# Tuning a nanobody against a Chryseobacterium transposase

The target is a transposase IS111A/IS1328/IS1533 N-terminal domain-containing protein from Chryseobacterium.

Target sequence: MSKLSKKVIGVDVGAKFLTVSFTDNVNQDQVFNIQNNQRSILSFLKKFPTEDYCLAIEATGNYSSRILHLSLDNGFESSLINCMSVNIFQG

Starting nanobody (numbered sequentially along the chain): QVQLVESGGGLVQAGGSLRLSCTASGYISSLLIMAWYRQAPGKERELVAAIVGESLTNYADSVKGRFTISRDNTKNTVSLQMDSLKPEDTAVYYCNADMLEGGILSENEFWGQGTQVTVSS

In silico complex, binder last:
């Protein structure tokens, strides 16, 4: 078992939708929206390995608490960032 | 709409192997995430493996190192190679797909009808 640098899932938080971005294991960038509700967030989070990905969450208001708390509760390293223009992190 | 059809289930001795296949048909824009779930009698359905895009995979801890998910996007097919099978892998296995349409992911909307896997000791 090796400890590898984690890739970043960027999350741009809106009231109704989250915009998710990440670079996969073959360096292809993926960007899409999911609904900002518990069911959609939990379904999405289950599909990513916590040992390989962390979340960087950007929001301009109070809409980020759900994704932040759910991701931490499900074993992700997650941080809230203060820059509205940063949606994608290089892995 | 999208239809998912599983195949490849059956009865196998412990230590054996099976390969499940799931083919998506119908009107398909983009199947961003494909996954296998399983449900044993008396238990809740659980994620077994997921593949996001072409190659990002995630596995339940109980199957890591034994199961391999892969996909063939030219045929809209996801497969689960199951090696070193154990009696506790006995379950109905369900194919699942999340379709990306208009930039929005439709999560857990498309399910196959399931294929039985039975592992005898």
């Amino acid at each position: 078992m090796s400890k590898l640098s984690k890739k970043v899932i960027g999350v741009d938080v809106g009231a109704k939708f989250l915009t998710v971005s990440f670079t996969d294991n073959v360096n292809q960038d993926q960007v899409f929206n999911i609904q900002n509700n518990q069911r959609s967030i939990l379904s999405f989070l289950k599909k990513f390995p916590t040992e390989d990905y962390c979340l960087a969450i950007e929001a301009t208001g109070n809409y980020s608490s759900r994704i932040l708390h759910l991701s931490l509760d499900n074993g992700f390293e997650s941080s809230l960032i203060n820059c509205m223009s940063v949606n994608i992190f290089q892995g | 709409q999208v239809q998912l059809v599983e195949s490849g289930g059956g009865l196998v001795q412990a230590g054996g192997s099976l390969r499940l296949s799931c083919t998506a048909s119908g009107y398909i824009s983009s199947l961003l995430i494909m996954a296998w779930y399983r449900q044993a009698p008396g238990k809740e359905r659980e994620l077994v493996a997921a593949i996001v895009g072409e190659s990002l995979t995630n596995y339940a801890d109980s199957v890591k190192g034994r199961f391999t998910i892969s996909r063939d996007n030219t045929k809209n097919t996801v497969s689960l190679q199951m090696d070193s099978l154990k009696p506790e892998d006995t379950a109905v296995y369900y194919c699942n797909a999340d379709m990306l349409e208009g930039g929005i992911l439709s999560e857990n909307e498309f399910w196959g009808q399931g294929t039985q896997v039975t592992v005898s000791s």

The structures and binding effects here are computed by a model, and none has been measured.

## 1. Ser55Leu + Asn96Tyr + Asp98Gln

Nanobody Ser55, in CDR2, brushes target Asn25 and Val26. In CDR3, Asn96 grazes target Lys47 and Asp98 forms a salt bridge with it.

Predicted affinity falls, so the starting design stays. The model cannot place this mutant reliably. Removing a negative charge beside the lysine is a plausible cause, although either other substitution could contribute.

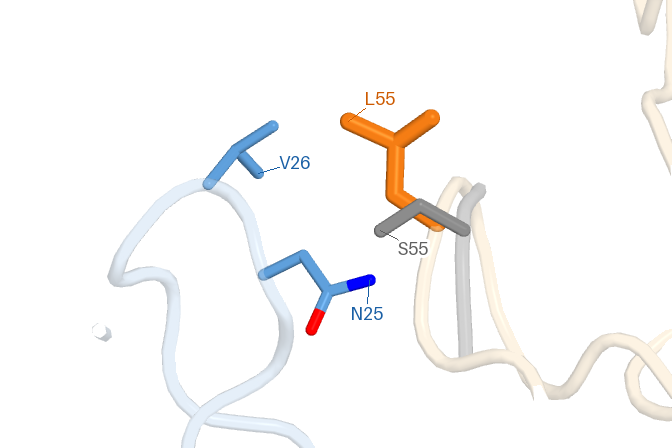
Ser55Leu beside target Asn25 and Val26, with the old side chain gray, the new one orange and target residues blue. The close-ups each come from a single predicted structure, whose polar contacts are dashed; a bond that most other predictions lack is treated as absent in the text.

## 2. Asp98Glu + Gly103Asp + Ile104Val

All three positions lie in CDR3. Asp98 pairs with target Lys47, Gly103 makes a backbone hydrogen bond with target Asn33, and Ile104 rests on target Phe17.

The combination is predicted to improve binding and becomes the best design so far. The longer Glu98 keeps the salt bridge and also hydrogen-bonds to target Ser43. Asp103 adds a hydrogen bond to Asn33 alongside the backbone one, and Val104 touches both Phe17 and Asn33. The added polar contacts probably help, but this mutant cannot apportion the credit.

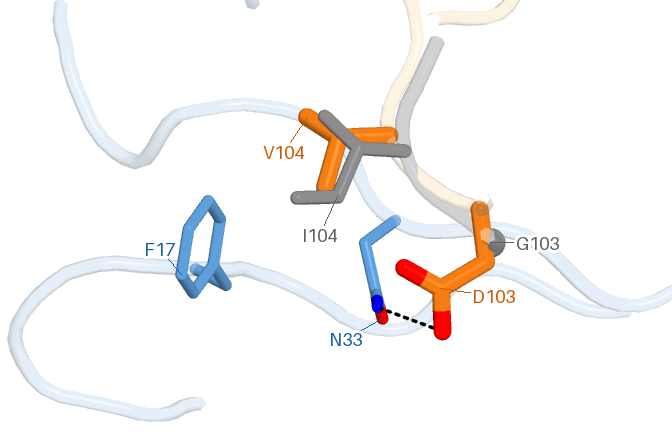
Ile104Val and Gly103Asp with target Phe17 and Asn33.

## 3. Val52Ile

In the best design so far, CDR2 residue Val52 lies against target Phe22.

Predicted affinity rises, and Ile52 is carried forward. It reaches target Phe48 as well as Phe22, suggesting that one extra carbon fills this aromatic patch better. Nearby, nanobody Thr57 gains a hydrogen bond to target Asn25. Less favorably, framework Asp61 approaches the like-charged target Asp52.

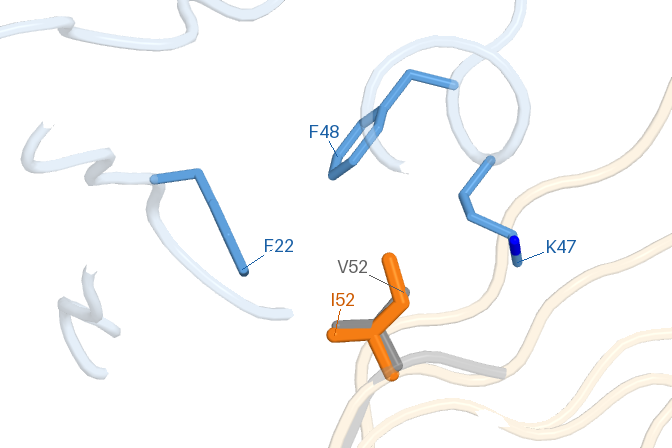
Val52Ile among target Phe22, Lys47 and Phe48.

## 4. Ile33Glu + Leu56Tyr + Asp103Arg

Ile33 in CDR1 leans on target Lys47, Leu56 in CDR2 contacts target Phe22 and Asp24, and Asp103 hydrogen-bonds to target Asn33.

Predicted binding is much weaker, and mutant 3 remains the best design so far. No dependable complex emerges. Glu33 might seem a natural partner for a lysine, but it sacrifices a nonpolar surface. Tyr56 adds bulk and Arg103 reverses a charge, so there are several suspects.

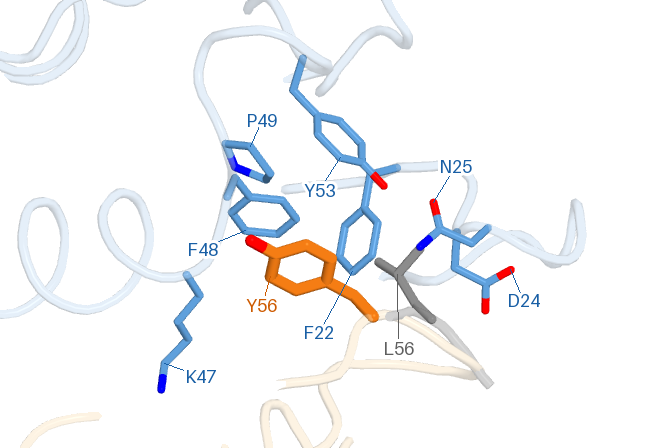
Leu56Tyr with surrounding target residues, including Phe22, Asp24, Phe48 and Tyr53.

## 5. Asp103Gly

This substitution restores the starting residue. Asp103 holds target Asn33 through a backbone hydrogen bond and an additional one.

Predicted affinity drops sharply, so Asp103 stays. Glycine preserves only the backbone bond. Farther away, framework Tyr37 loses its hydrogen bond to target Lys47, and nanobody Ser55 loses one to target Asp24, although CDR2 gains some packing. This single change shows that the aspartate matters, probably because its extra bond and lower flexibility steady CDR3.

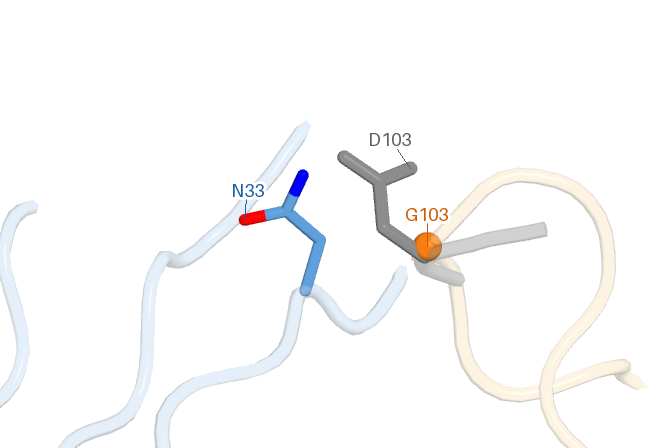
Asp103Gly next to target Asn33.

## 6. Ser55Ile + Asn58Thr + Tyr59Phe

In CDR2, Ser55 hydrogen-bonds to target Asp24 and Asn25 and touches Val26. Asn58 hydrogen-bonds to target Tyr53 and the Lys47 backbone while resting on Pro49. Tyr59 only skims target Pro49 and Asp52.

These substitutions are predicted to impair binding and are dropped. Ile55 trades the serine's contacts for packing on target Gln28. Thr58 keeps the bond to the Lys47 backbone but loses the one to Tyr53, while Phe59 remains peripheral. Nanobody Ile52 also slips off target Phe22. The lost hydrogen bonds and looser packing may together explain the decline.

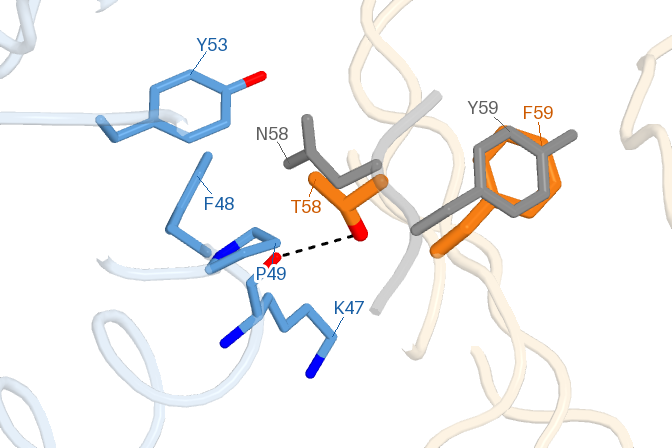
Asn58Thr and Tyr59Phe near target Lys47, Phe48, Pro49 and Tyr53.

## 7. Ile52Thr + Asn58Phe + Asn96Glu

Nanobody Ile52 sits on target Phe22 and Phe48. Asn58 links the target's Lys47 backbone and Tyr53, and Asn96 hydrogen-bonds to Lys47.

Predicted affinity is far lower, leaving mutant 3 in place. The binding mode is too uncertain to read contacts from. Threonine brings a hydroxyl to a nonpolar patch, and phenylalanine cannot make the asparagine's side-chain hydrogen bonds. Either could outweigh any attraction between Glu96 and target Lys47.

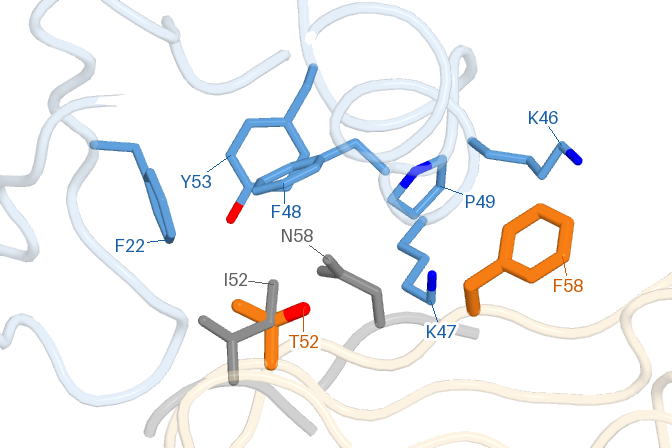
Asn58Phe and Ile52Thr with target Phe22, Lys46 through Pro49, and Tyr53.

## 8. Leu32Tyr + Ser55Phe + Leu56Ser

Leu32 in CDR1 contacts target Phe32. Ser55 lies along target Asp24, Asn25 and Val26, and Leu56 touches target Phe22 and Asp24.

Predicted binding is essentially unchanged, and the substitutions are not kept. Tyr32 stays on Phe32 and adds a hydrogen bond to target Gln30, but nanobody Leu100 loses its contact with Phe32. Phe55 gives up the hydrogen bond to Asp24, while Ser56 forms one. Gains and losses appear to cancel.

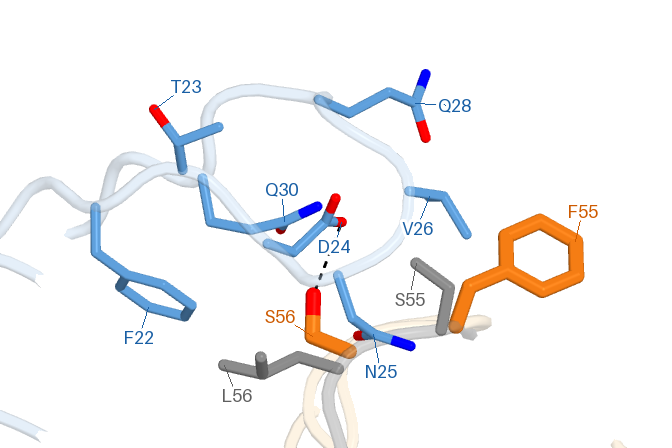
Leu56Ser and Ser55Phe along target Phe22 through Val26, with Gln28 and Gln30.

## 9. Val104Ile + Leu105Asn + Glu109Arg

In CDR3, Val104 touches target Phe17 and Asn33. Leu105 covers target Phe32 and Ile34 and pairs its backbone with Asn33, while Glu109 hydrogen-bonds to target Ser43.

The trio is predicted to impair binding severely and is discarded. The model finds no convincing arrangement for the complex. Asn105 would put a polar amide on a hydrophobic surface, and Arg109 would add positive charge near a target helix bearing Arg39, Lys46 and Lys47. Both are plausible causes, but neither is tested alone.

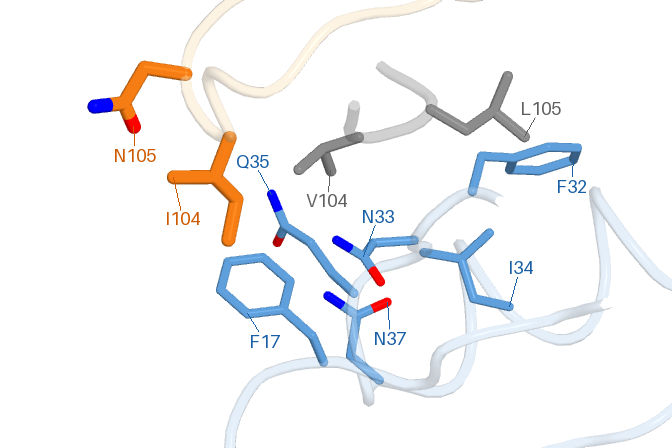
Val104Ile and Leu105Asn overlaid on the earlier design's pose, near target Phe17, Phe32, Asn33 and Ile34.

## 10. Ile52Val + Glu98Asp + Val104Ile

Three nanobody positions return to their starting residues. Ile52 contacts target Phe22 and Phe48, Glu98 engages target Ser43 and Lys47, and Val104 touches target Phe17 and Asn33.

Predicted affinity is lower, so mutant 3 stands. Each position loses one partner: Val52 misses Phe48, Asp98 misses Ser43, and Ile104 misses Asn33. Framework Tyr37 also loses its hydrogen bond to Lys47. Since Asp103 is still present, it evidently does not account for all the progress so far.

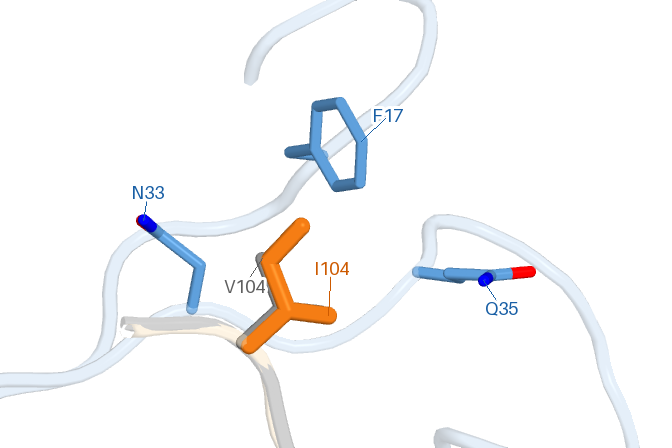
Val104Ile beside target Phe17, Asn33 and Gln35.

## 11. Ile52Leu

Nanobody Ile52, resting on target Phe22 and Phe48, is exchanged for its isomer.

Predicted binding is weaker, and isoleucine is retained. Leu52 touches the same two rings, but its surroundings shift. Nanobody Ala35 loses contact with target Lys47, and Tyr37 loses its hydrogen bond there. Leu56 leaves target Asp24 for Phe48 and Tyr53. Side-chain shape seems to matter here, perhaps because the branch point affects how the nanobody seats itself.

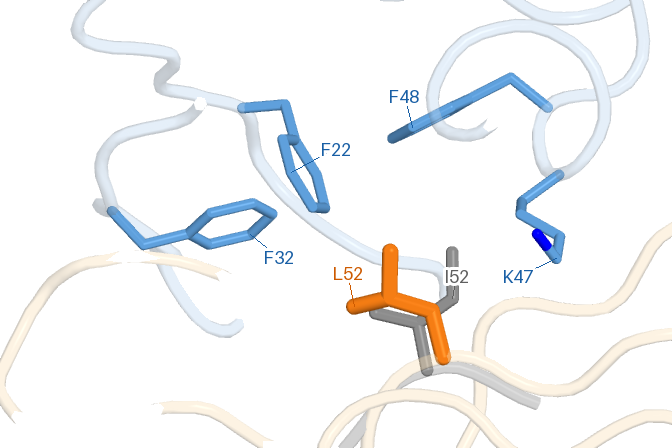
Ile52Leu among target Phe22, Phe32, Lys47 and Phe48.

## 12. Glu54Arg

Glu54 lies in CDR2 and has no lasting contact with the target.

The charge reversal is predicted to impair binding, so Glu54 stays. Arg54 finds no stable partner either, and the contacts do not explain the loss.

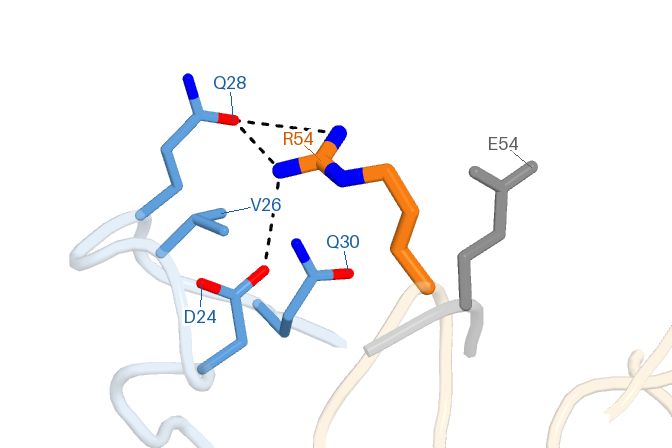
Glu54Arg with target Asp24, Val26, Gln28 and Gln30.

## 13. Ser55Lys + Leu100Ile + Asn108Asp

Ser55 hydrogen-bonds to target Asp24 and Asn25 and touches Val26. In CDR3, Leu100 rests on target Phe32, while Asn108 has no consistent partner.

Predicted affinity is higher, making this mutant the best design so far. Asp108 forms a new salt bridge with target Arg39, and Ile100 stays on Phe32. Lys55 lies against Asp24 and Val26 and uses its backbone to hydrogen-bond to Asn25, with no salt bridge to Asp24. Nanobody Leu56 also gains contact with target Phe48. The new charge pair is an attractive explanation, though its effect is not isolated.

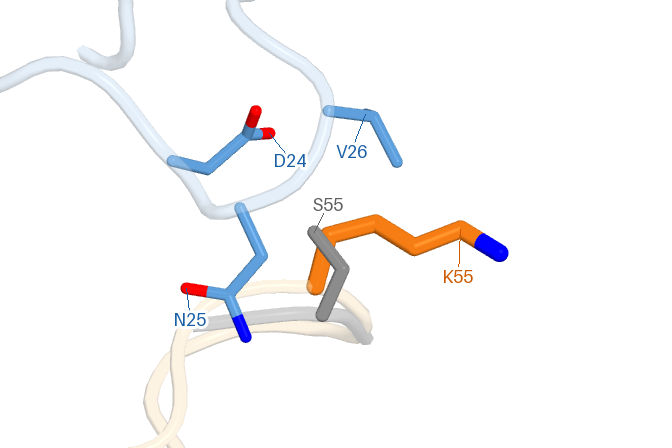
Ser55Lys alongside target Asp24, Asn25 and Val26.

## 14. Asn58Tyr

Nanobody Asn58 hydrogen-bonds to the target's Lys47 backbone and Tyr53, and sits against Pro49 and Tyr53.

Predicted affinity falls steeply, so mutant 13 is retained. The model no longer settles on a trustworthy complex. A ring is probably too large for this site and cannot reproduce the amide's two hydrogen bonds. That reading also fits the earlier mutants carrying Thr58, which lost one bond, and the bulky Phe58.

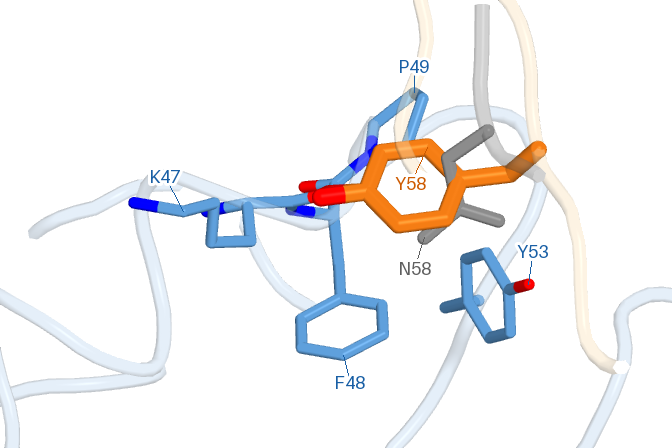
Asn58Tyr near target Lys47, Phe48, Pro49 and Tyr53.

## 15. Ala35Gly + Ala50Pro + Ile52Leu

Ala35 in CDR1 and Ala50 in CDR2 both touch target Lys47, while Ile52 contacts target Phe22 and Phe48.

Predicted binding is far weaker, and none of these substitutions is kept. Gly35 loses contact with the target, Pro50 still meets Lys47, and Leu52 shifts from Phe48 to Lys47. Framework Tyr37 loses its hold on target Lys46 and Lys47. Leu52 was already unfavorable alone, and glycine and proline may further distort the strands surrounding the lysine.

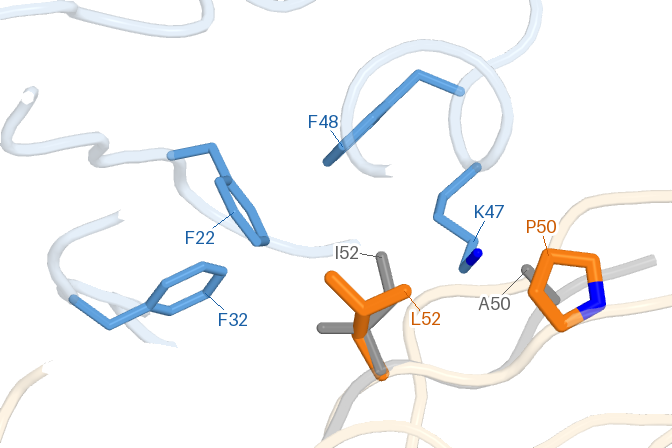
Ile52Leu and Ala50Pro with target Phe22, Phe32, Lys47 and Phe48.

## 16. Ile28Thr

Ile28, in CDR1, makes no persistent contact with the target.

Predicted affinity stays about level, and the substitution is not adopted. Thr28 also remains clear of the target, which probably explains the indifference.

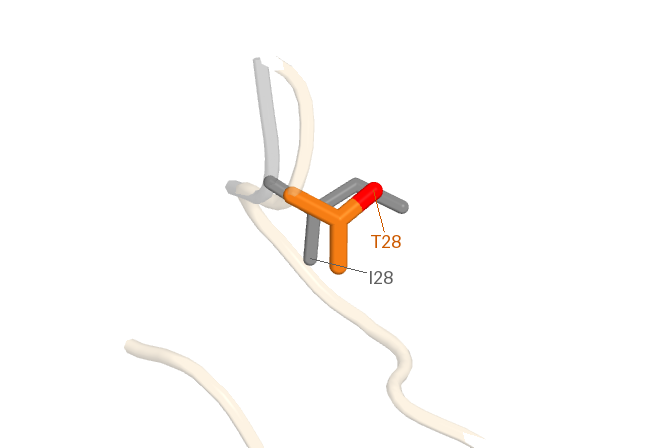
Ile28Thr, with no target residue close enough to be drawn.

## What this target wants from a binder

The best design overall is mutant 13, carrying Val52Ile + Ser55Lys + Asp98Glu + Leu100Ile + Gly103Asp + Ile104Val + Asn108Asp. Its predicted binding is much stronger than that of the starting nanobody, and its interface is modelled with confidence.

Final sequence: QVQLVESGGGLVQAGGSLRLSCTASGYISSLLIMAWYRQAPGKERELVAAIIGEKLTNYADSVKGRFTISRDNTKNTVSLQMDSLKPEDTAVYYCNAEMIEGDVLSEDEFWGQGTQVTVSS

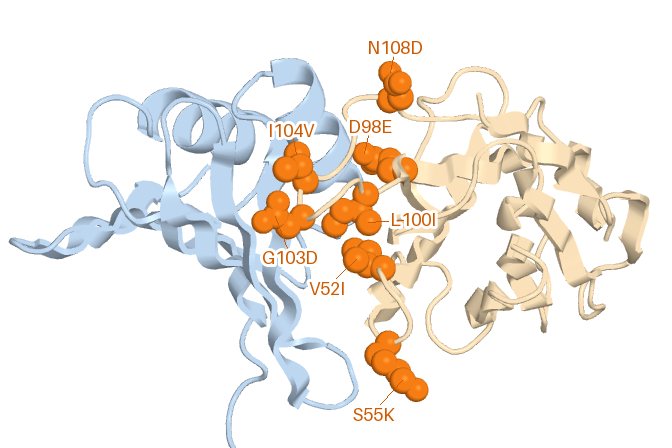
The final complex, with the target pale blue, the nanobody pale orange and side chains that differ from the start shown as orange spheres.

The predictions favor a close-fitting, partly acidic pocket around target Lys47. Nanobody Ile33, Ala35, Tyr37, Leu47 and Ala50 enclose it, Asn96 hydrogen-bonds to it, and Glu98 and Glu109 supply salt bridges. On the same target helix, Arg39 pairs with nanobody Asp108.

The target's aromatic patches suit nonpolar side chains. Isoleucine is preferred to valine or leucine at nanobody position 52, against target Phe22 and Phe48. Nanobody Leu32, Ile100 and Leu105 cover target Phe32, and Val104 meets Phe17.

Two compact polar residues have support from single substitutions: nanobody Asp103, which bonds to target Asn33, and Asn58, which links the target's Lys47 backbone to Tyr53.

The predictions argue against a ring at nanobody position 58, glycine at 103 and arginine at 54. With less certainty, because the changes came in groups, they also discourage polar residues at 52 or 105, removing CDR3's negative charges, and placing glycine or proline in the pocket around target Lys47.